The target is thiosulfate sulfurtransferase from Corynebacterium.

Target sequence: MVVYDNQRGLYAARAWWVLKWAGVQDVVILDGGQQAWEAAGHETLGGPGNPHGYSTIKPDLGHMPTATIEDVRAHKGILIDARESSRFGGRKERLDLKAGHIPGAVNVPSRDLLTEEGLFKSPEEIREIFAGVGVHSADDVIIYSGSGNHSAQAIIAMNIAGLGTPRHYIGGWSQWSANPKNPVER

Starting minibinder sequence: SLRVYIYVYTKDGKEKVKIEFRPKDPEDEKRVDELIELLKELGDADAVEVFNKGGRIVVYFNFFDH

Here is the predicted structure of the unmutated complex.
Amino acid sequence: MVVYDNQRGLYAARAWWVLKWAGVQDVVILDGGQQAWEAAGHETLGGPGNPHGYSTIKPDLGHMPTATIEDVRAHKGILIDARESSRFGGRKERLDLKAGHIPGAVNVPSRDLLTEEGLFKSPEEIREIFAGVGVHSADDVIIYSGSGNHSAQAIIAMNIAGLGTPRHYIGGWSQWSANPKNPVER
Amino acid sequence: SLRVYIYVYTKDGKEKVKIEFRPKDPEDEKRVDELIELLKELGDADAVEVFNKGGRIVVYFNFFDH
């Protein structure tokens, strides 16, 4: 019938990010078995002074770095768009008259961070992809996508590659493009 | 401390997600219910099947595409 699941792992990546944002520190992604690549930064506080790895039982929200739309407007560092290149380039879709991307953004499609089999590429390969757009660490980086799925996947990849955790603009292109006052770029 | 495993698998040509929570005490169990609701809301998903066995809570999610 049809090609299935050509955006492999997007829902799992979103769930991972939401759980981390809610303060769950110990979150592991598996691909139906032992072939899955665990998310980088599988954090544990399991030192002798913290016997259950965490003192946090019920986390408050905000345990992952985020950016508001105002933060994006004022941002001077690198802004990453994790959507597919056709969406980034502004290929007209239906009648979304605001096709394109946020001005100044560089494109790192989250799919490019995966192998054909849907597994994350090696840390070295991921680092090379990000270096290709001038990103050598997550410091002073904001990342977005359409509504937070592709960007969550790219955040996992950055963690795997030891680049750190960028600020996530969750509202993404959906929020940005809905306001006619926001500039767009193609 | 709460450990969570996210499993990615394919069923009927569609990607599915199974999430296994391993709470260590009743406070964590209460927290799991809150996390499931958060995932449904922020993940735009339904919890299709939930079971608890041996202190593990396993949830199968069906995510909506828009």

Every structure here, and every effect of a sequence change, is inferred from computed predictions rather than measured.

The first candidate puts isoleucine in place of the binder's Glu15, which rests against target Arg8 and Gly9 and hydrogen-bonds to the Gly9 backbone. Its predicted effect on binding, judged against the baseline (the best design so far), is a large reduction. The binder shifts, and isoleucine touches target Gln7 and Arg8, but a hydrocarbon side chain cannot make that hydrogen bond, which probably matters.

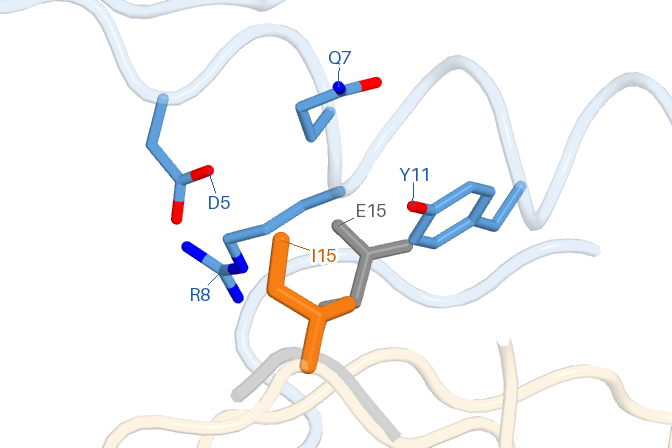
Isoleucine in place of Glu15 near target Asp5, Gln7, Arg8 and Tyr11, with the old side chain gray, the new one orange and target residues blue. Here and below, any dashes link polar atoms that lie close in one sampled model; some don't hold up in repeat predictions, and the text doesn't count them.

The next combines glutamine in place of Ser1, threonine in place of Glu15, leucine in place of Ile19 and methionine in place of Phe63. Ser1 and Ile19 only graze the target, while Phe63 meets its Tyr11. It seems that this set is strongly unfavorable to predicted binding. Met63 still reaches Tyr11, but Thr15 lacks the hydrogen bond and the binder's Leu39 loses target Ala15 and Leu19. No single swap can be blamed.

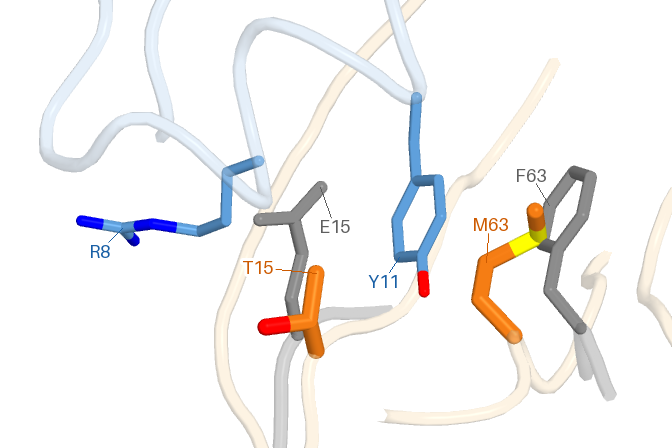
Threonine in place of Glu15 and methionine in place of Phe63, with target Arg8 and Tyr11.

Phenylalanine in place of Ser1 comes with tryptophan in place of Ile6. This strand residue nestles among target Ala12, Ala15, Trp16, Leu19, Val27 and Ile29, its backbone bonded to Val28 and Leu30. The way I see it, the pair is a heavy loss for modelled binding. The binder docks differently, with Trp6 against the target's first four residues and His52. Tryptophan may be too big for the original pocket.

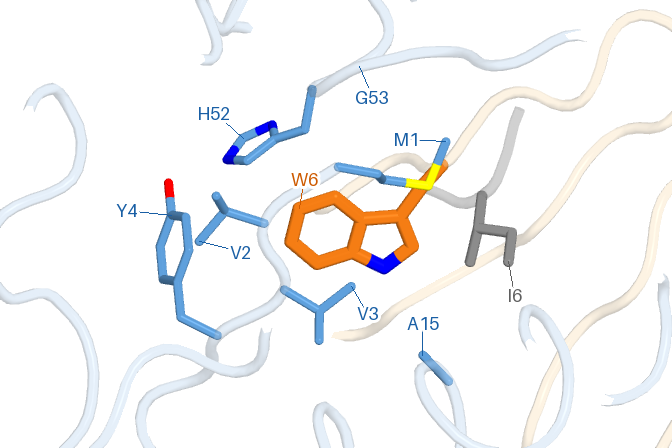
Tryptophan in place of Ile6, with target Met1 through Tyr4, Ala15, His52 and Gly53.

Another candidate has phenylalanine in place of Leu2, which brushes target Val24 and Asp26, and glutamine in place of the hydrogen-bonding Glu15. Against the baseline, predicted binding falls sharply, and no reliable docked arrangement emerges. Glutamine keeps glutamate's length without its charge, but the accompanying swap leaves the cause open.

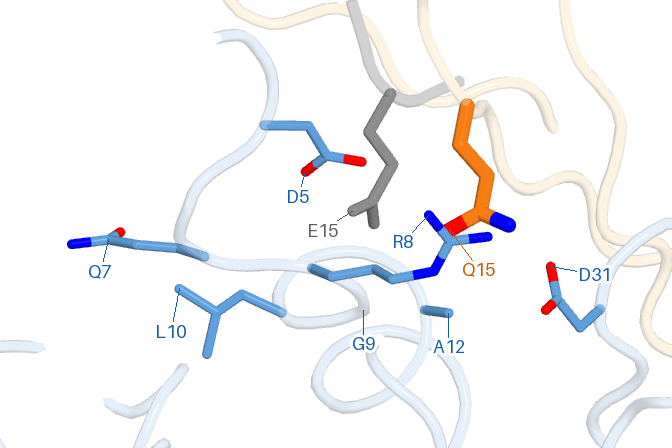
Glutamine in place of Glu15, laid onto the earlier pose, with target Asp5, Gln7 through Leu10, Ala12 and Asp31.

Now tryptophan goes in place of Val4, which touches target Leu19 and forms backbone hydrogen bonds with Asp26 and Val28. This swap appears highly unfavorable to computed binding. The binder cannot be placed with confidence, perhaps because the bulky rings crowd the paired strands.

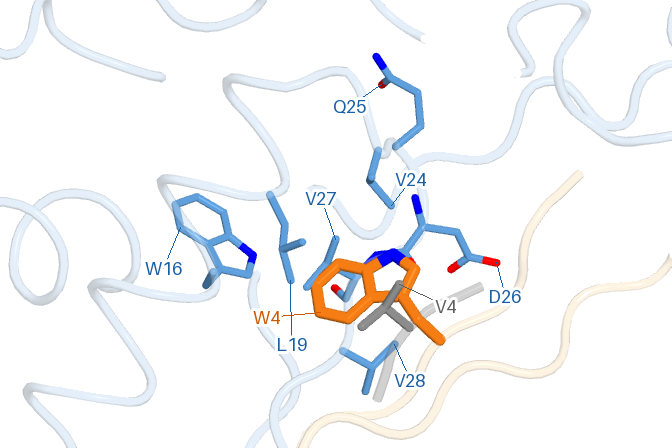
Tryptophan in place of Val4, laid onto the earlier pose, with target Trp16, Leu19 and Val24 through Val28.

Serine in place of Leu2 and lysine in place of Val4 join aspartate in place of Glu27 and isoleucine in place of Leu42. Glu27 touches target Ile57, while Leu42 contacts Val18 and Trp21 and hydrogen-bonds to Arg14 through its backbone. I read the prediction as a major loss for binding, again without a trustworthy pose. A long, charged lysine beside target Leu19 is one plausible cause among several.

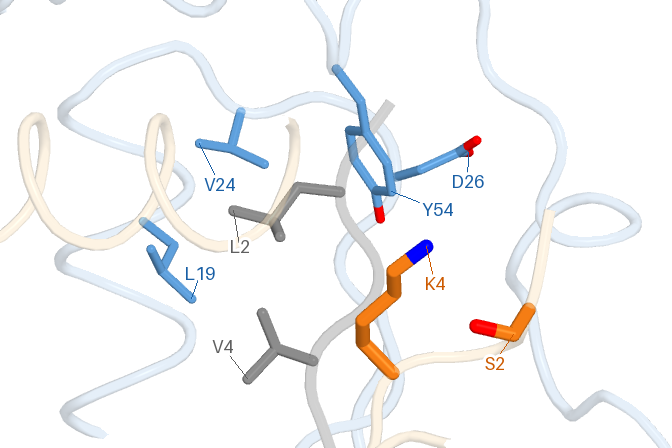
Lysine in place of Val4 and serine in place of Leu2, with target Leu19, Val24, Asp26 and Tyr54.

On the binder's helix, alanine in place of Leu35 accompanies phenylalanine in place of Leu38. Leu35 covers target Leu19 and Val24, and Leu38 covers Val18. The expected effect on binding is a steep decline from the baseline. Ala35 hardly reaches Leu19, and Phe38 turns to target Trp21, Ala22, Pro59 and Leu61. The new contacts apparently cannot replace the original hydrophobic fit.

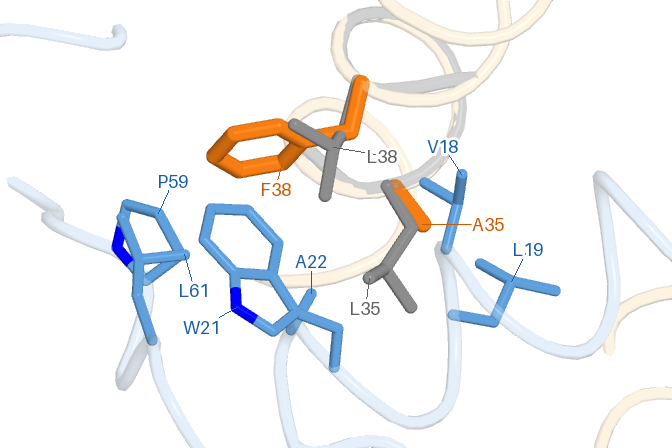
Phenylalanine in place of Leu38 and alanine in place of Leu35, with target Val18, Leu19, Trp21, Ala22, Pro59 and Leu61.

Phenylalanine is then tried alone in place of Glu15, beside the target's Arg8 and Gly9. It seems very unfavorable to predicted binding. The ring lies against target Gln7, Arg8 and Tyr11, yet the hydrogen bond is gone and the binder's Val17 loses Tyr11. Nonpolar surface looks like a poor substitute for that polar link.

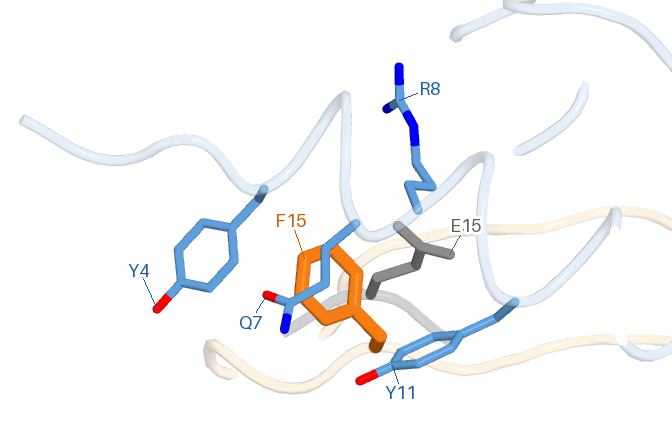
Phenylalanine in place of Glu15, with target Tyr4, Gln7, Arg8 and Tyr11.

The following candidate has alanine in place of Lys11, methionine in place of Gly43, threonine in place of Asn52 and arginine in place of Tyr60. None of the old residues contacts the target consistently. As I see it, this is a gain for modelled binding, and all four swaps enter the baseline. Met43 lies against target Tyr11, Arg14 and Ala15, while the others make only glancing contact. Filling the space left by glycine is a likely explanation, though untested alone, and the binder's Tyr9 also gains target Gly32 and Gly33.

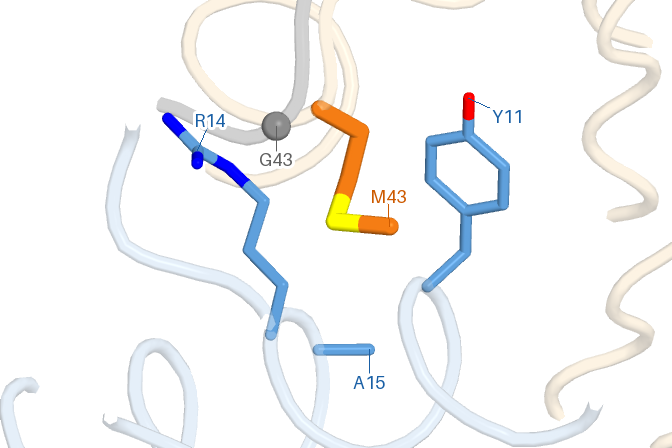
Methionine in place of Gly43, with target Tyr11, Arg14 and Ala15.

Methionine next goes in place of Ile6, in the hydrophobic pocket between the target's helix and strand. Judged against the new baseline, predicted binding is greatly reduced. The backbone bonds survive, but contacts with target Trp16, Leu19 and Val27 vanish. Branched isoleucine probably fills this space better than a flexible, unbranched chain.

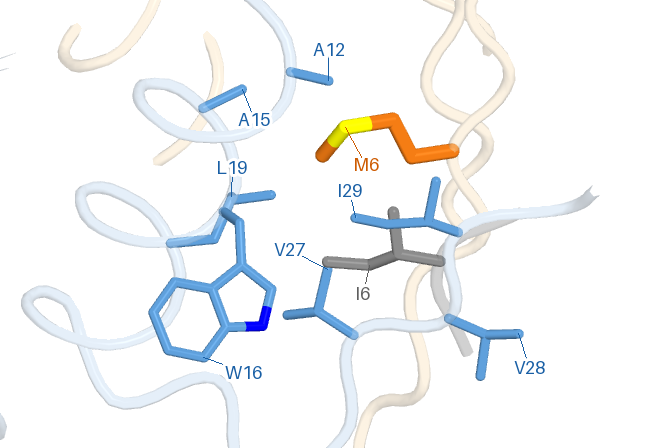
Methionine in place of Ile6, with target Ala12, Ala15, Trp16, Leu19 and Val27 through Ile29.

Aspartate in place of Glu15, still bonded to target Gly9, is paired with phenylalanine in place of Leu39, which touches target Ala15, Val18 and Leu19. The combination appears strongly unfavorable to computed binding. Phe39 keeps those partners, but Asp15 retains only Arg8. Aspartate may be too short for the hydrogen bond, though the ring's bulk could also contribute.

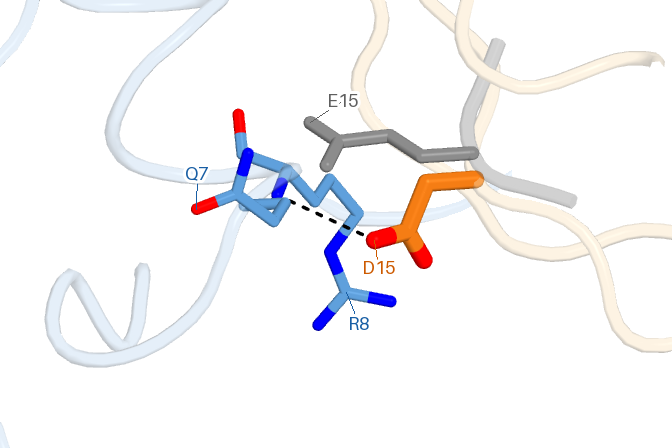
Aspartate in place of Glu15, with target Gln7 and Arg8.

Glutamate in place of Leu42, which meets target Arg14 and Val18, comes with lysine in place of Asp65, now without a lasting target contact. I take the pair as a predicted gain for binding, and both swaps are kept. Glu42 forms a salt bridge with Arg14 and still touches Val18, while Lys65 finds no steady partner. The charge pairing is the likelier reason, though it is not isolated.

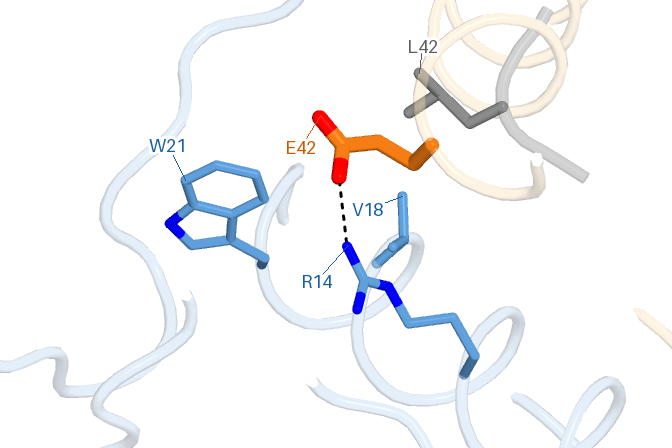
Glutamate in place of Leu42, with target Arg14, Val18 and Trp21.

Asparagine goes in place of Lys16, a strand residue with no regular target contact. The computed effect on binding is an improvement, so this candidate becomes the baseline. Asn16 has no regular partner either. The binder's Glu15 gains target Gln7 and Glu42 gains a backbone bond to Arg14, while Val8 loses its bond to Leu30. These contacts do not clearly explain the benefit.

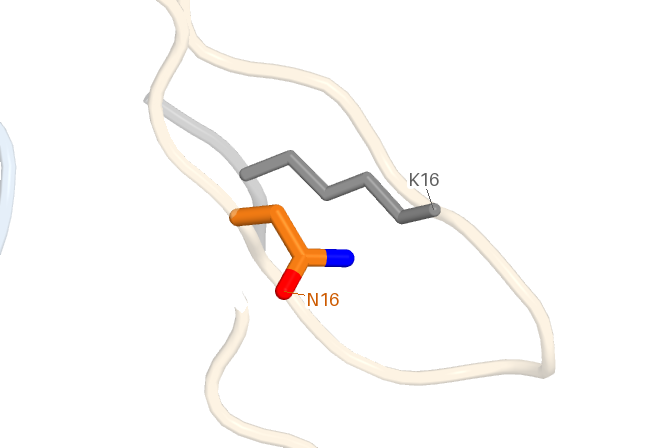
Asparagine in place of Lys16, with no target residue close enough to draw.

Leucine is tried in place of Val4, which now touches target Leu19 and Val24. It seems markedly unfavorable to predicted binding. Leucine keeps the same partners, but the binder shifts, its Phe21 loses Leu19, and its Glu15 loses a hydrogen bond to the target's Arg8 backbone. Even one extra carbon may be too much here.

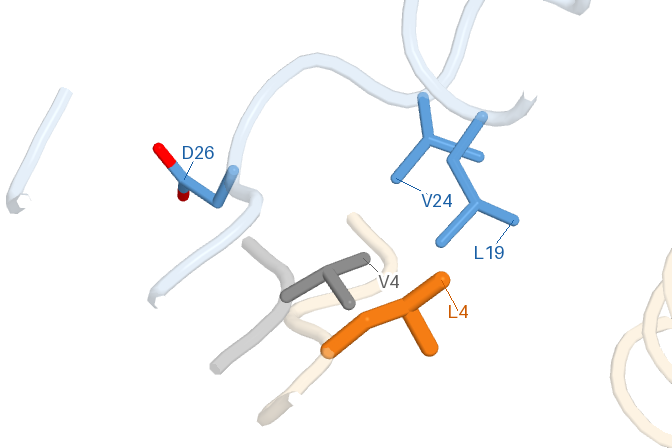
Leucine in place of Val4, with target Leu19, Val24 and Asp26.

Threonine goes in place of Asp33, a helix residue without a stable target contact. The way I see it, this is a non-event for modelled binding, and the baseline stands. The binder's Val8 regains its bond to target Leu30, but Thr33 stays unengaged, which probably explains the tolerance.

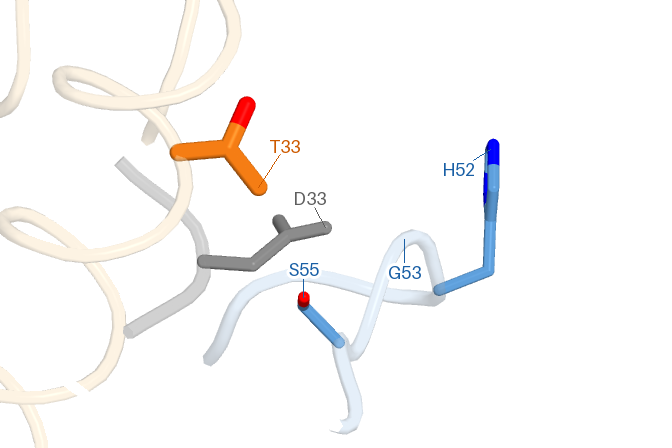
Threonine in place of Asp33, with target His52, Gly53 and Ser55.

Then comes tyrosine in place of Phe21, whose ring rests on target Leu19. Relative to the baseline, the expected effect on binding is a large reduction. That contact disappears, as does the bond from the binder's Glu15 to target Arg8. The added hydroxyl may be unwelcome in these nonpolar surroundings.

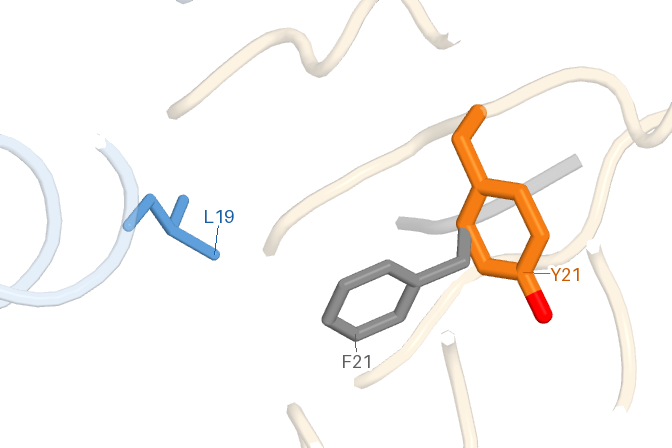
Tyrosine in place of Phe21, with target Leu19.

Aspartate in place of Phe21 probes the same contact with target Leu19. It appears deeply unfavorable to predicted binding, and no dependable pose results. Like tyrosine, it brings polarity to a site that seems to need a hydrophobic group.

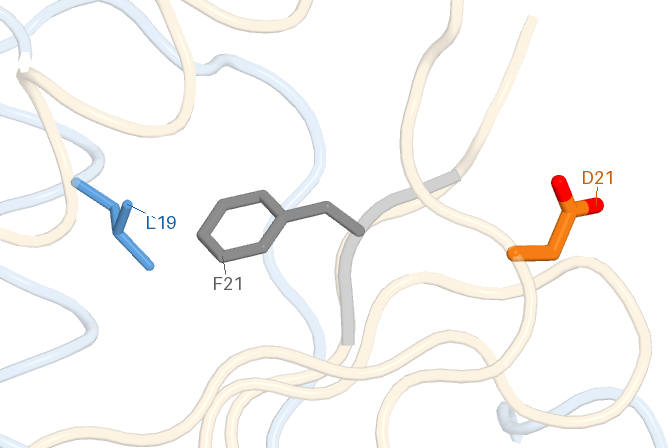
Aspartate in place of Phe21, laid onto the earlier pose, with target Leu19.

Serine in place of Glu15 is combined with arginine in place of Glu41. Glu41 has no consistent partner, whereas Glu15 bonds to the backbone of target Arg8 and Gly9, despite the like charge of nearby Asp5. I see a substantial loss for computed binding. Ser15 touches only target Tyr11, and Arg41 just grazes Pro59. The missing hydrogen bonds are the likelier cause.

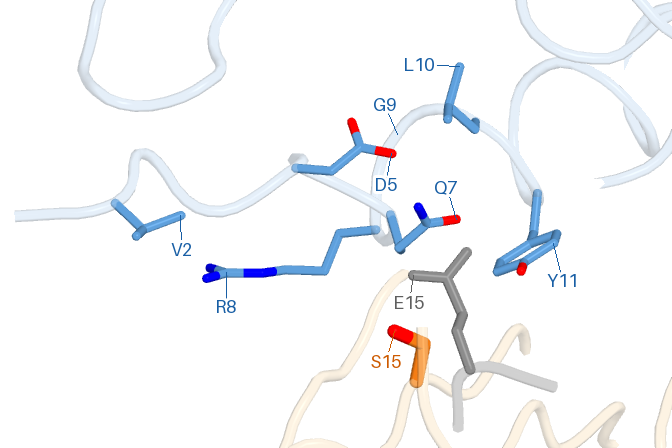
Serine in place of Glu15, with target Val2, Asp5 and Gln7 through Tyr11.

The best design carries Ala11, Asn16, Glu42, Met43, Thr52, Arg60 and Lys65, and is predicted to bind far better than the starting one.

Final sequence: SLRVYIYVYTADGKENVKIEFRPKDPEDEKRVDELIELLKEEMDADAVEVFTKGGRIVVRFNFFKH

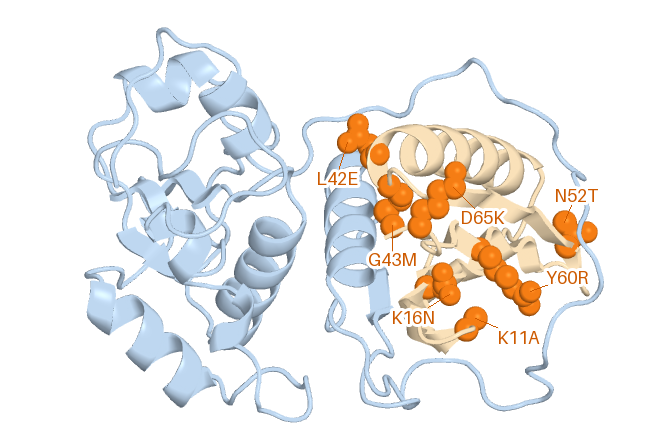
The final complex, with the target pale blue, the binder pale orange and side chains that differ from the start as orange spheres.

The predictions favor a binder strand paired with the target's backbone at Asp26, Val28 and Leu30, carrying compact, branched side chains: valine at binder position 4 and isoleucine at 6. They favor hydrophobic cover for target Ala15, Val18 and Leu19, supplied by the binder's Phe21, Leu35, Leu38 and Leu39. Methionine at 43 and glutamate at 42 appear to suit the area around target Arg14, although each arrived with other swaps. At binder position 15, glutamate's length and charge seem suited to bonding with the target's loop backbone, and every candidate replacing it fares much worse.

The changes to avoid, by these predictions, are larger side chains at binder positions 4 and 6, unbranched methionine at 6, polar groups at 21, and any trade of Glu15's hydrogen bonds for nonpolar contact.